# Designing a nanobody against DsrE

This site on the bacterial sulfur reduction protein DsrE poses a problem of mixed chemistry. A binder must cover aromatic and aliphatic side chains on helices and strands while accommodating nearby charges and the polar backbone of a loop. All structures and binding effects described here are predicted by computation, not measured in a laboratory.

Target sequence: MSEEKEKIVFVATHAGEDPERATFPLMLANAAQSMDMEAVVVLQGDGVYLAKKGYADDITFPGLTPLKQLVENYVANGGKFLT

Starting nanobody (VHH): QVQLQESGGGLVQAGGSLRLSCVASGRGFEYLLMVWFRQAPGKERKFVAAIFRTSTDYAESVKGRFTISRDNAKNTVHLQMNSLKPEDTAVYYCHSFDGLTGDNYWGKGTQVTVSS

Computed backbone of the complex, before any changes:
Amino acid sequence: MSEEKEKIVFVATHAGEDPERATFPLMLANAAQSMDMEAVVVLQGDGVYLAKKGYADDITFPGLTPLKQLVENYVANGGKFLT
Amino acid sequence: QVQLQESGGGLVQAGGSLRLSCVASGRGFEYLLMVWFRQAPGKERKFVAAIFRTSTDYAESVKGRFTISRDNAKNTVHLQMNSLKPEDTAVYYCHSFDGLTGDNYWGKGTQVTVSS
């Protein structure tokens, strides 16, 4: 059986300047991965900072899992960031 | 713990419209990422649309035709599906990601069939 080549692409355009919008694509990517789907997060604009090591460590939004944890889970499950 | 129930599926002619609903029971609706996926026979599940608070995202194939919205008073998310095409035929699943716990929940799906 050949592998499926299609991936779900989520675009991230925000980072620490807008924690809620920075978190949204990572929540989507984590949700997709929990269903054994392949997710790819494409970083654009300010979103490029999400790939910087340590950048997300202090980014929080009340009532949500810290962005650091979402990024770590995404990468641990084989997720990649594209620019 | 969250339970999801979809409704509003059915048979419609191409060019027609349907409105899907997903009711979330349990606590914490305001912290749920709500997502619609769809799965055509013999194919993998595909992302359709998502909403978290005021942020939305759509698959390219449905942009301009589908609109996701939420009604927090009724713990409900809607998918308004306009200009339907035969390729939109699928079982549509409601999915939630709990932003507080990281847990994921699935509905049982609702069938949408678009005839030519």
């Amino acid at each position: 059986m050949s592998e499926e080549k299609e991936k779900i692409v989520f675009v991230a355009t925000h980072a620490g300047e807008d924690p809620e919008r920075a978190t949204f694509p990572l929540m989507l990517a984590n949700a997709a991965q929990s269903m054994d789907m392949e997710a790819v997060v494409v970083l654009q604009g300010d979103g490029v900072y999400l790939a910087k090591k340590g950048y997300a460590d202090d980014i929080t939004f009340p009532g949500l899992t810290p962005l650091k944890q979402l990024v770590e889970n995404y990468v641990a499950n084989g997720g990649k960031f594209l620019t | 713990q969250v339970q999801l129930q979809e409704s509003g599926g059915g048979l419609v002619q191409a060019g027609g419209s349907l409105r899907l609903s997903c009711v979330a029971s349990g606590r914490g609706f305001e912290y749920l990422l709500m997502v619609w996926f769809r799965q055509a026979p013999g194919k993998e599940r595909k992302f359709v649309a998502a909403i978290f608070r005021t942020s939305t995202d759509y698959a390219e194939s449905v942009k301009g035709r589908f609109t996701i919205s939420r009604d927090n008073a009724k713990n409900t998310v809607h998918l308004q599906m306009n200009s339907l095409k035969p390729e939109d035929t699928a079982v549509y699943y409601c999915h939630s990601f709990d932003g507080l716990t990281g847990d994921n929940y699935w509905g049982k799906g609702t069938q949408v069939t678009v005839s030519s």

Residues are numbered sequentially along each chain, not by an antibody scheme. Every swap is in the binder, and each variant is compared with the reference, the best design up to that point.

## CDR3 and CDR1 at the target's loop and helix

G99S is disfavored by the calculation. In the starting design, this CDR3 glycine hydrogen-bonds through its backbone to target T65. The variant cannot be placed reliably, but a side chain may crowd this close approach or alter the loop's shape.

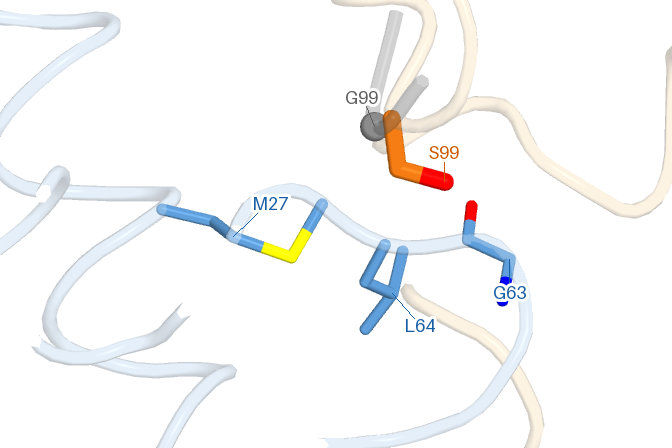
G99S overlaid on the reference pose near target M27, G63 and L64, with the old side chain gray, the new one orange and target residues blue. Here and below, any dashes link polar atoms that lie close in one sampled model; only those that persist from model to model count as bonds in the text.

L33V, in CDR1, gives a poorer predicted binder. The leucine rests against target F24, M27 and L28. Valine is shorter and may fill that hydrophobic space less well, although its contacts are uncertain here.

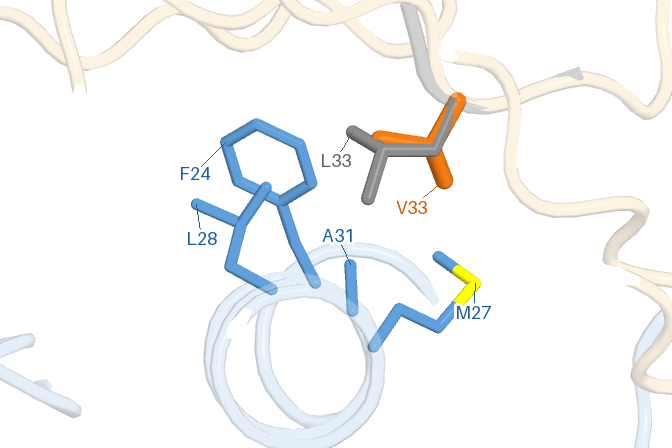
L33V beside target F24, M27, L28 and A31.

Pairing L33V with N104K is a predicted loss. Besides shortening the leucine, it replaces a CDR3 asparagine that hydrogen-bonds to target S34 with a long, charged lysine. No dependable structure emerges to show what either new residue does.

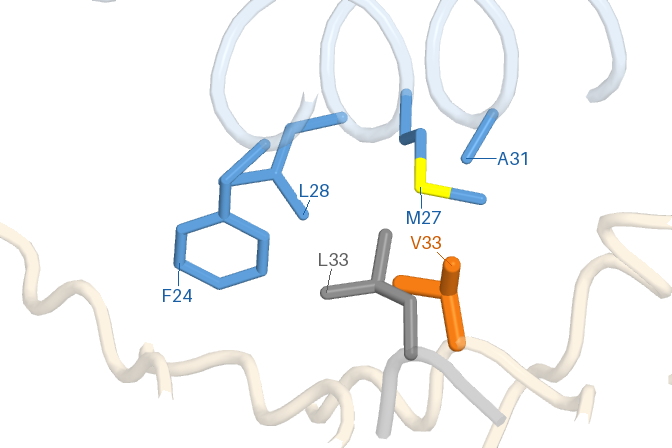
L33V in the paired variant, with target F24, M27, L28 and A31.

G99M is expected to make a weaker binder. Its binding geometry is unresolved, but with both a small polar and a long nonpolar replacement disfavored, the backbone bonding to target T65 may depend on glycine's size or flexibility.

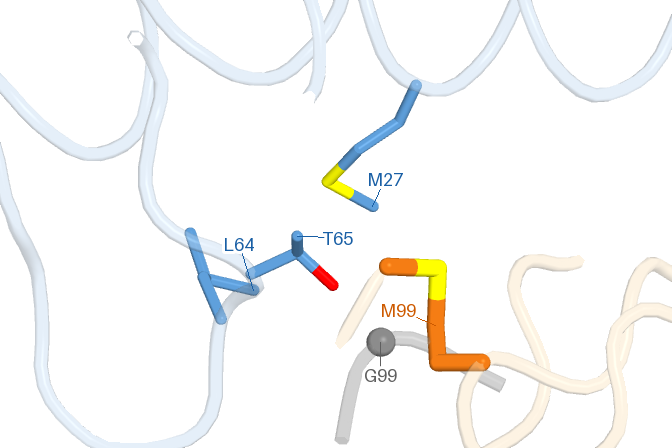
G99M near target M27, L64 and T65.

L33V with L100A is favored by the calculation, and both swaps enter the reference. V33 keeps target F24 and M27 but loses L28. In CDR3, L100 lay against target G63, whereas A100 only grazes G63, L64 and T65. Since L33V alone is disfavored, alanine appears to make the difference in this pairing, perhaps by easing the fit against the target loop. L100A is not tested by itself.

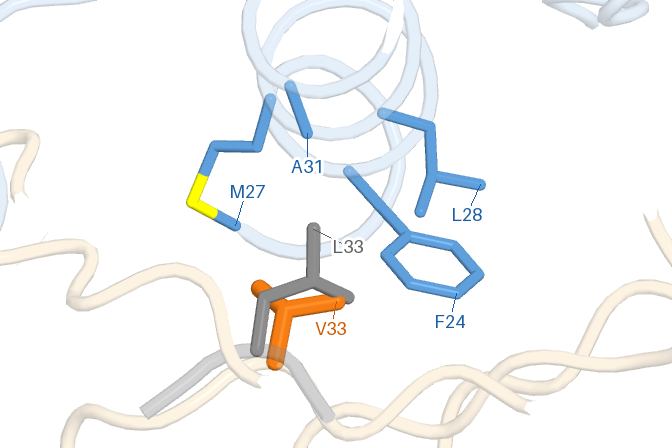
L33V against target F24, M27, L28 and A31.

## CDR2 and its neighbors along the helical face

F52D with F97L brings a large predicted loss. In the reference, CDR2's F52 contacts target E20, F24, M27 and L64, while CDR3's F97 covers target M27, N30 and A31. The variant has no trustworthy placement. Removing both rings probably sacrifices packing, and target E20 may repel the aspartate.

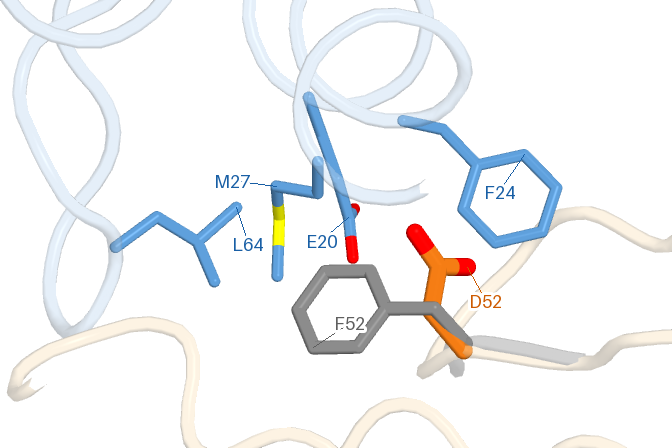
F52D among target E20, F24, M27 and L64.

R53I with S55A makes a much poorer predicted binder. These CDR2 positions supply a salt bridge from R53 to target E20, plus contacts with target F61 (from R53) and F24 (from S55). Isoleucine cannot form that bridge, a plausible cost, but the new arrangement is uncertain and neither swap is isolated.

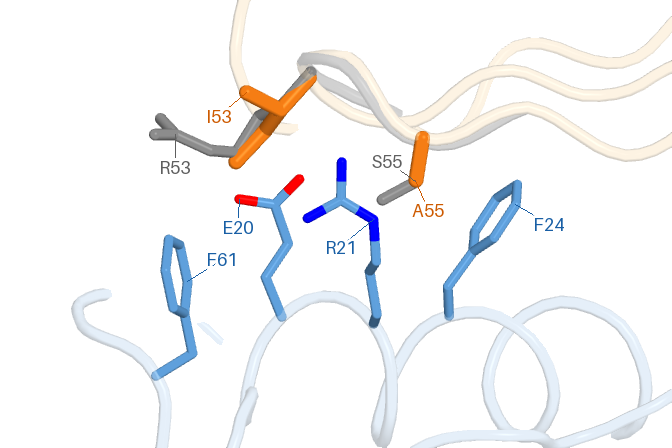
R53I and S55A overlaid on the reference pose, with target E20, R21, F24 and F61.

V33Y with F52I is strongly disfavored. Both original side chains touch target F24 and M27, so the pair effectively moves an aromatic ring between positions on one patch. Tyrosine may crowd its site while isoleucine leaves a gap, though no reliable model confirms either.

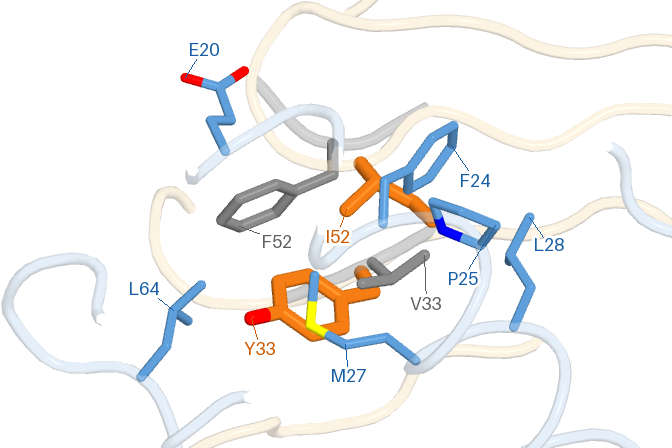
V33Y and F52I overlaid on the reference pose, near target F24, M27, L28 and L64.

G99S, now in the V33 and A100 background, is a large predicted loss. The glycine still bonds to target T65 in the reference, and serine again leaves the complex poorly defined. A smaller neighbor at binder position 100 apparently does not make room for it.

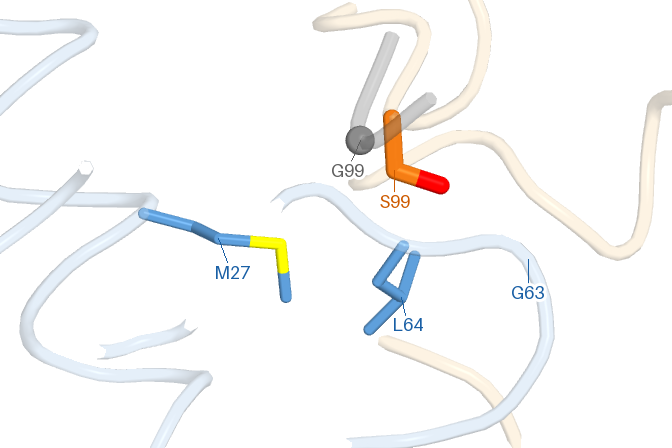
G99S superposed on the reference pose beside target M27, G63 and L64.

N104K alone is expected to give a much weaker binder. Where the lysine would sit is unclear. Asparagine's short, neutral amide probably suits the hydrogen bond with target S34 better than a long, flexible cation does.

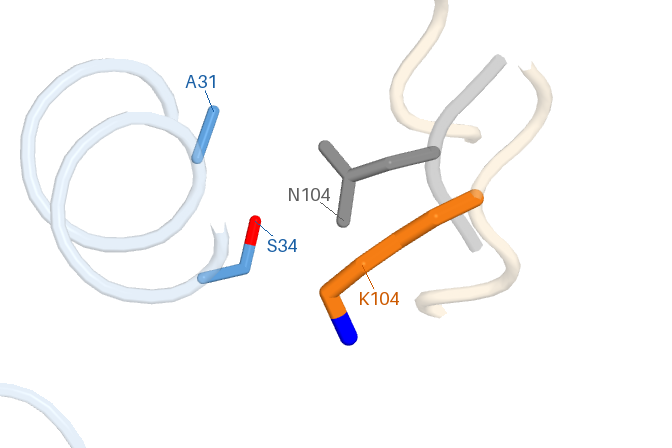
N104K near target A31 and S34.

The calculation strongly disfavors F52L with N104E. Leucine offers less surface than the ring lying between target F24, M27 and L64, and glutamate changes the length and charge of target S34's partner. Either could be responsible, and the model is too uncertain to give new contacts.

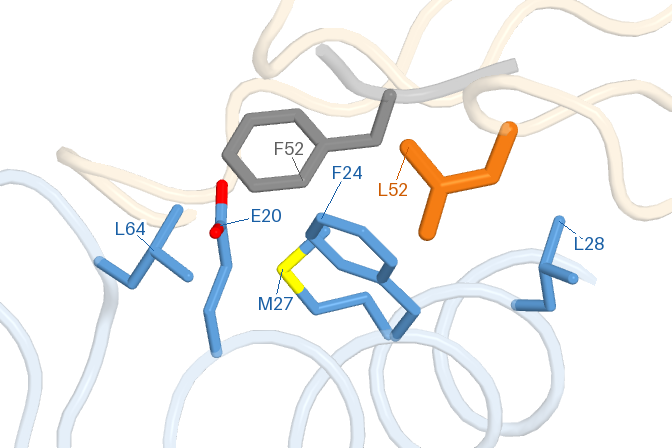
F52L with target E20, F24, M27, L28 and L64.

S55L is a large predicted gain and joins the reference. Serine touches only target F24, while leucine also reaches E20 and R21. It probably buries more of the F24 ring together with the carbon stems of those charged residues, which can serve as nonpolar surface. Elsewhere, binder R45 gains contact with target M35 as binder W106 loses it, and binder V33 and A50 no longer touch target F24.

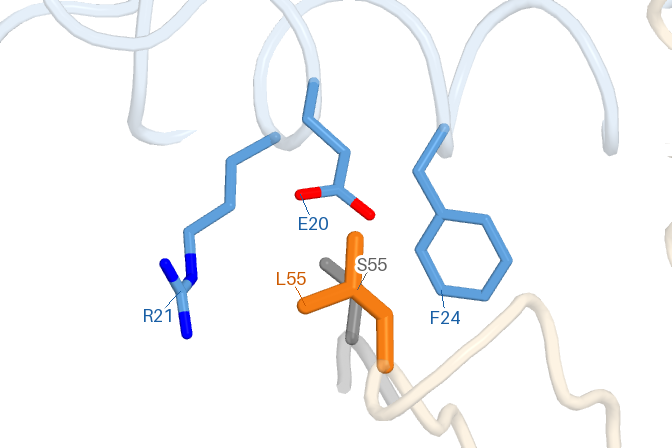
S55L beside target E20, R21 and F24.

## The target's strands and the adjoining helix

D57R with H95L yields a much poorer predicted binder. In CDR2, R57 retains the aspartate's contacts with target F24 and L28 and adds a hydrogen bond to the backbone of target V11. In CDR3, L95 touches target M35 just as histidine did. These contacts do not explain the loss.

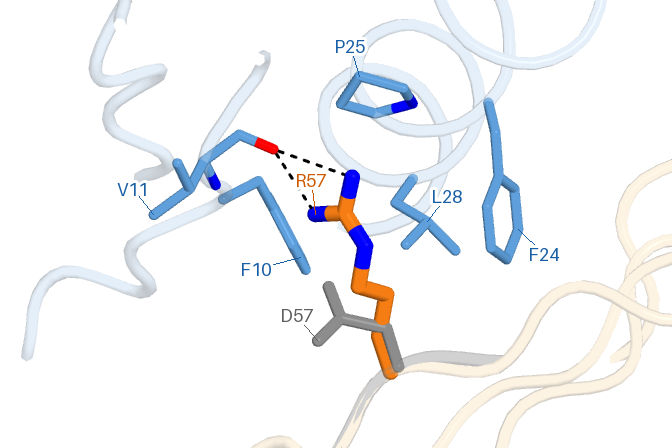
D57R among target F10, V11, F24, P25 and L28.

F52M with N104F is strongly disfavored by the calculation. Methionine keeps target F24, M27 and L64 but misses E20. F104 lies against target A31 and S34 without asparagine's hydrogen bond, and binder A100 loses a backbone hydrogen bond that it makes to target T65 in the reference. The added nonpolar contact may be too little to offset these losses.

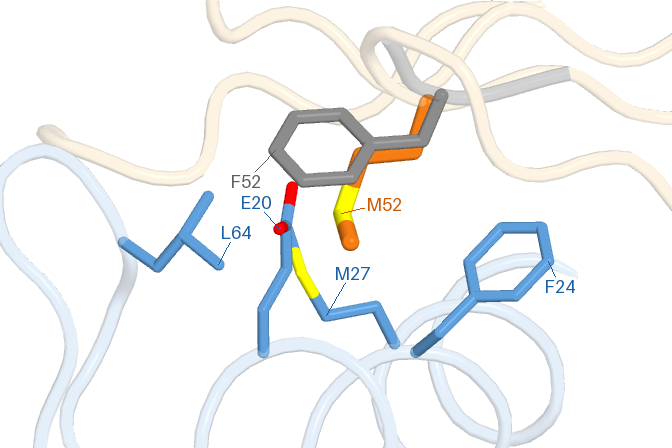
F52M near target E20, F24, M27 and L64.

V33T leaves predicted binding about the same, so valine stays. The similarly shaped threonine touches target F24 instead of M27. Binder F37 picks up target A32 while binder F97 loses target A31, and these small exchanges may cancel.

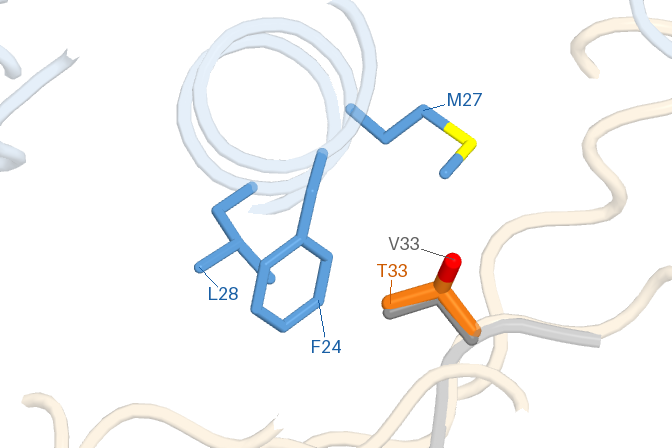
V33T with target F24, M27 and L28.

A50P with D57Q is about neutral in the calculation and is not carried forward. The binder shifts, taking both CDR2 positions from helix contacts (target L28, plus F24 for D57) onto target strand residues I8 and F10. Q57 also hydrogen-bonds to the backbone of target V9. Binder V33 gains target L28 and A31, and binder K46 gains packing against target E6. In exchange, framework E44 loses target K5 and E6, and R45 loses its packing against target M35, suggesting a different but comparable fit.

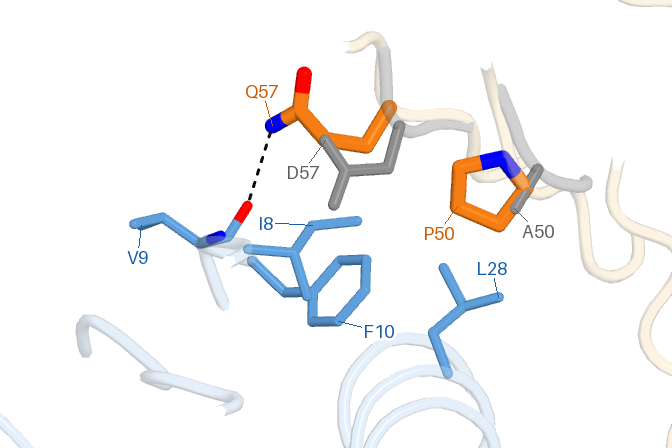
A50P and D57Q near target I8, V9, F10 and L28, with the old binder overlaid on the new pose.

F52I on its own is expected to make a far weaker binder. The complex cannot be modelled with confidence, but this single swap shows that the phenylalanine matters. A branched aliphatic side chain probably cannot span target E20, F24, M27 and L64 as the flat ring does.

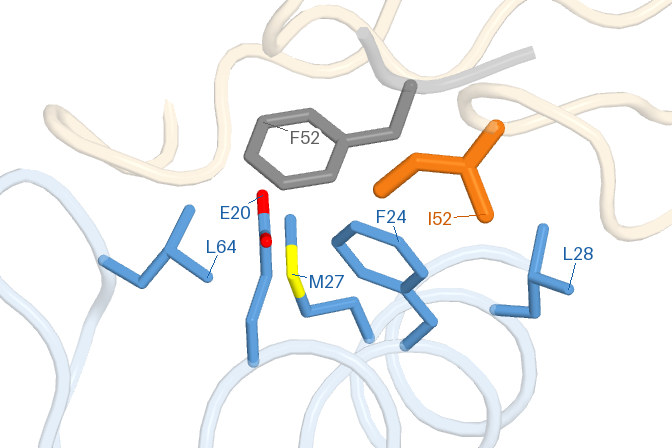
F52I among target E20, F24, M27, L28 and L64.

L55H with D57H produces a large predicted loss. H55 keeps target R21 and F24 but loses E20. H57 keeps target L28, trades F24 for F10 and hydrogen-bonds to the V9 backbone. Binder F47 gains target M37, while binder E44 leaves target K5 and E6 and binder R45 stops packing against target M35. Poorer coverage of the helix and fewer framework contacts may both contribute.

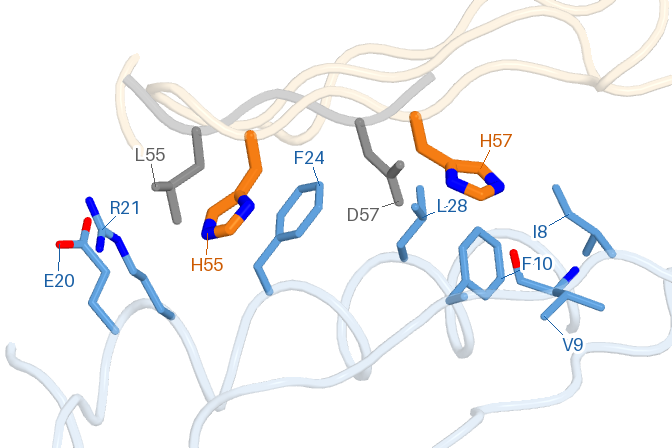
L55H and D57H near target V9, F10, E20, R21, F24 and L28.

A50G with L55K is a much poorer predicted binder, with no reliable placement on the target. Glycine removes the methyl group touching target L28. Lysine puts a positive charge where leucine meets target E20, R21 and F24, and may be repelled by R21 despite the nearby glutamate. The two effects cannot be separated.

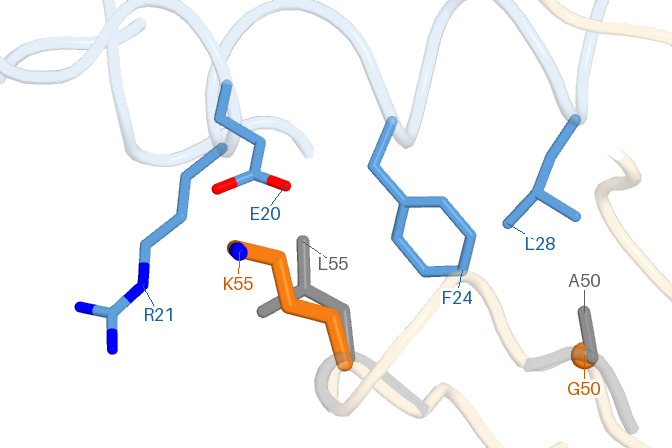
A50G and L55K beside target E20, R21, F24 and L28.

## The whole interface

The best design carries L33V, S55L and L100A and is a far better predicted binder than the start, with a confidently modelled interface.

Its sequence: QVQLQESGGGLVQAGGSLRLSCVASGRGFEYLVMVWFRQAPGKERKFVAAIFRTLTDYAESVKGRFTISRDNAKNTVHLQMNSLKPEDTAVYYCHSFDGATGDNYWGKGTQVTVSS

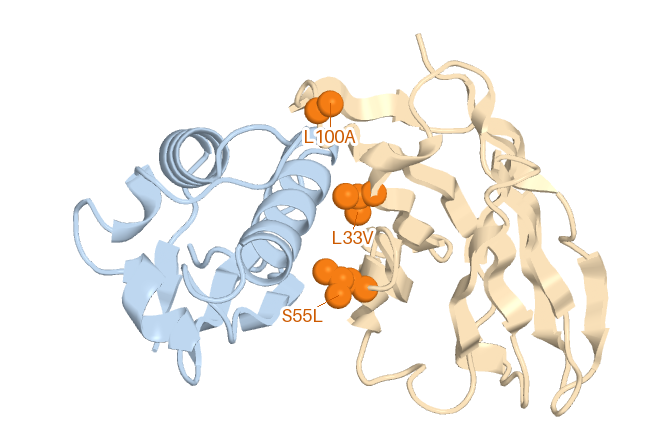
The final complex, with the target pale blue, the binder pale orange and the L33V, S55L and L100A side chains as orange spheres.

The predictions favor a binder whose CDR2 covers the helix around target F24, with aromatic F52, aliphatic L55 and, on less direct evidence, R53 paired with target E20. In CDR3 they favor G99 and a small A100 for backbone bonding to target T65, along with a neutral N104 amide facing target S34. Binder F97 covers target M27 and A31, while framework F37, F47 and E44 to K46 extend the interface toward target M35, F10 and E6. Alongside A100, binder position 33 accepts compact valine or threonine, and positions 50 and 57 tolerate proline and glutamine together.

The calculation argues against adding a side chain at binder position 99, removing the ring at 52 or placing lysine at 104. Histidine or lysine at 55 is also suspect, though seen only in paired swaps. Extra hydrogen bonds from position 57 to the target's backbone bring no predicted gain in the combinations tried.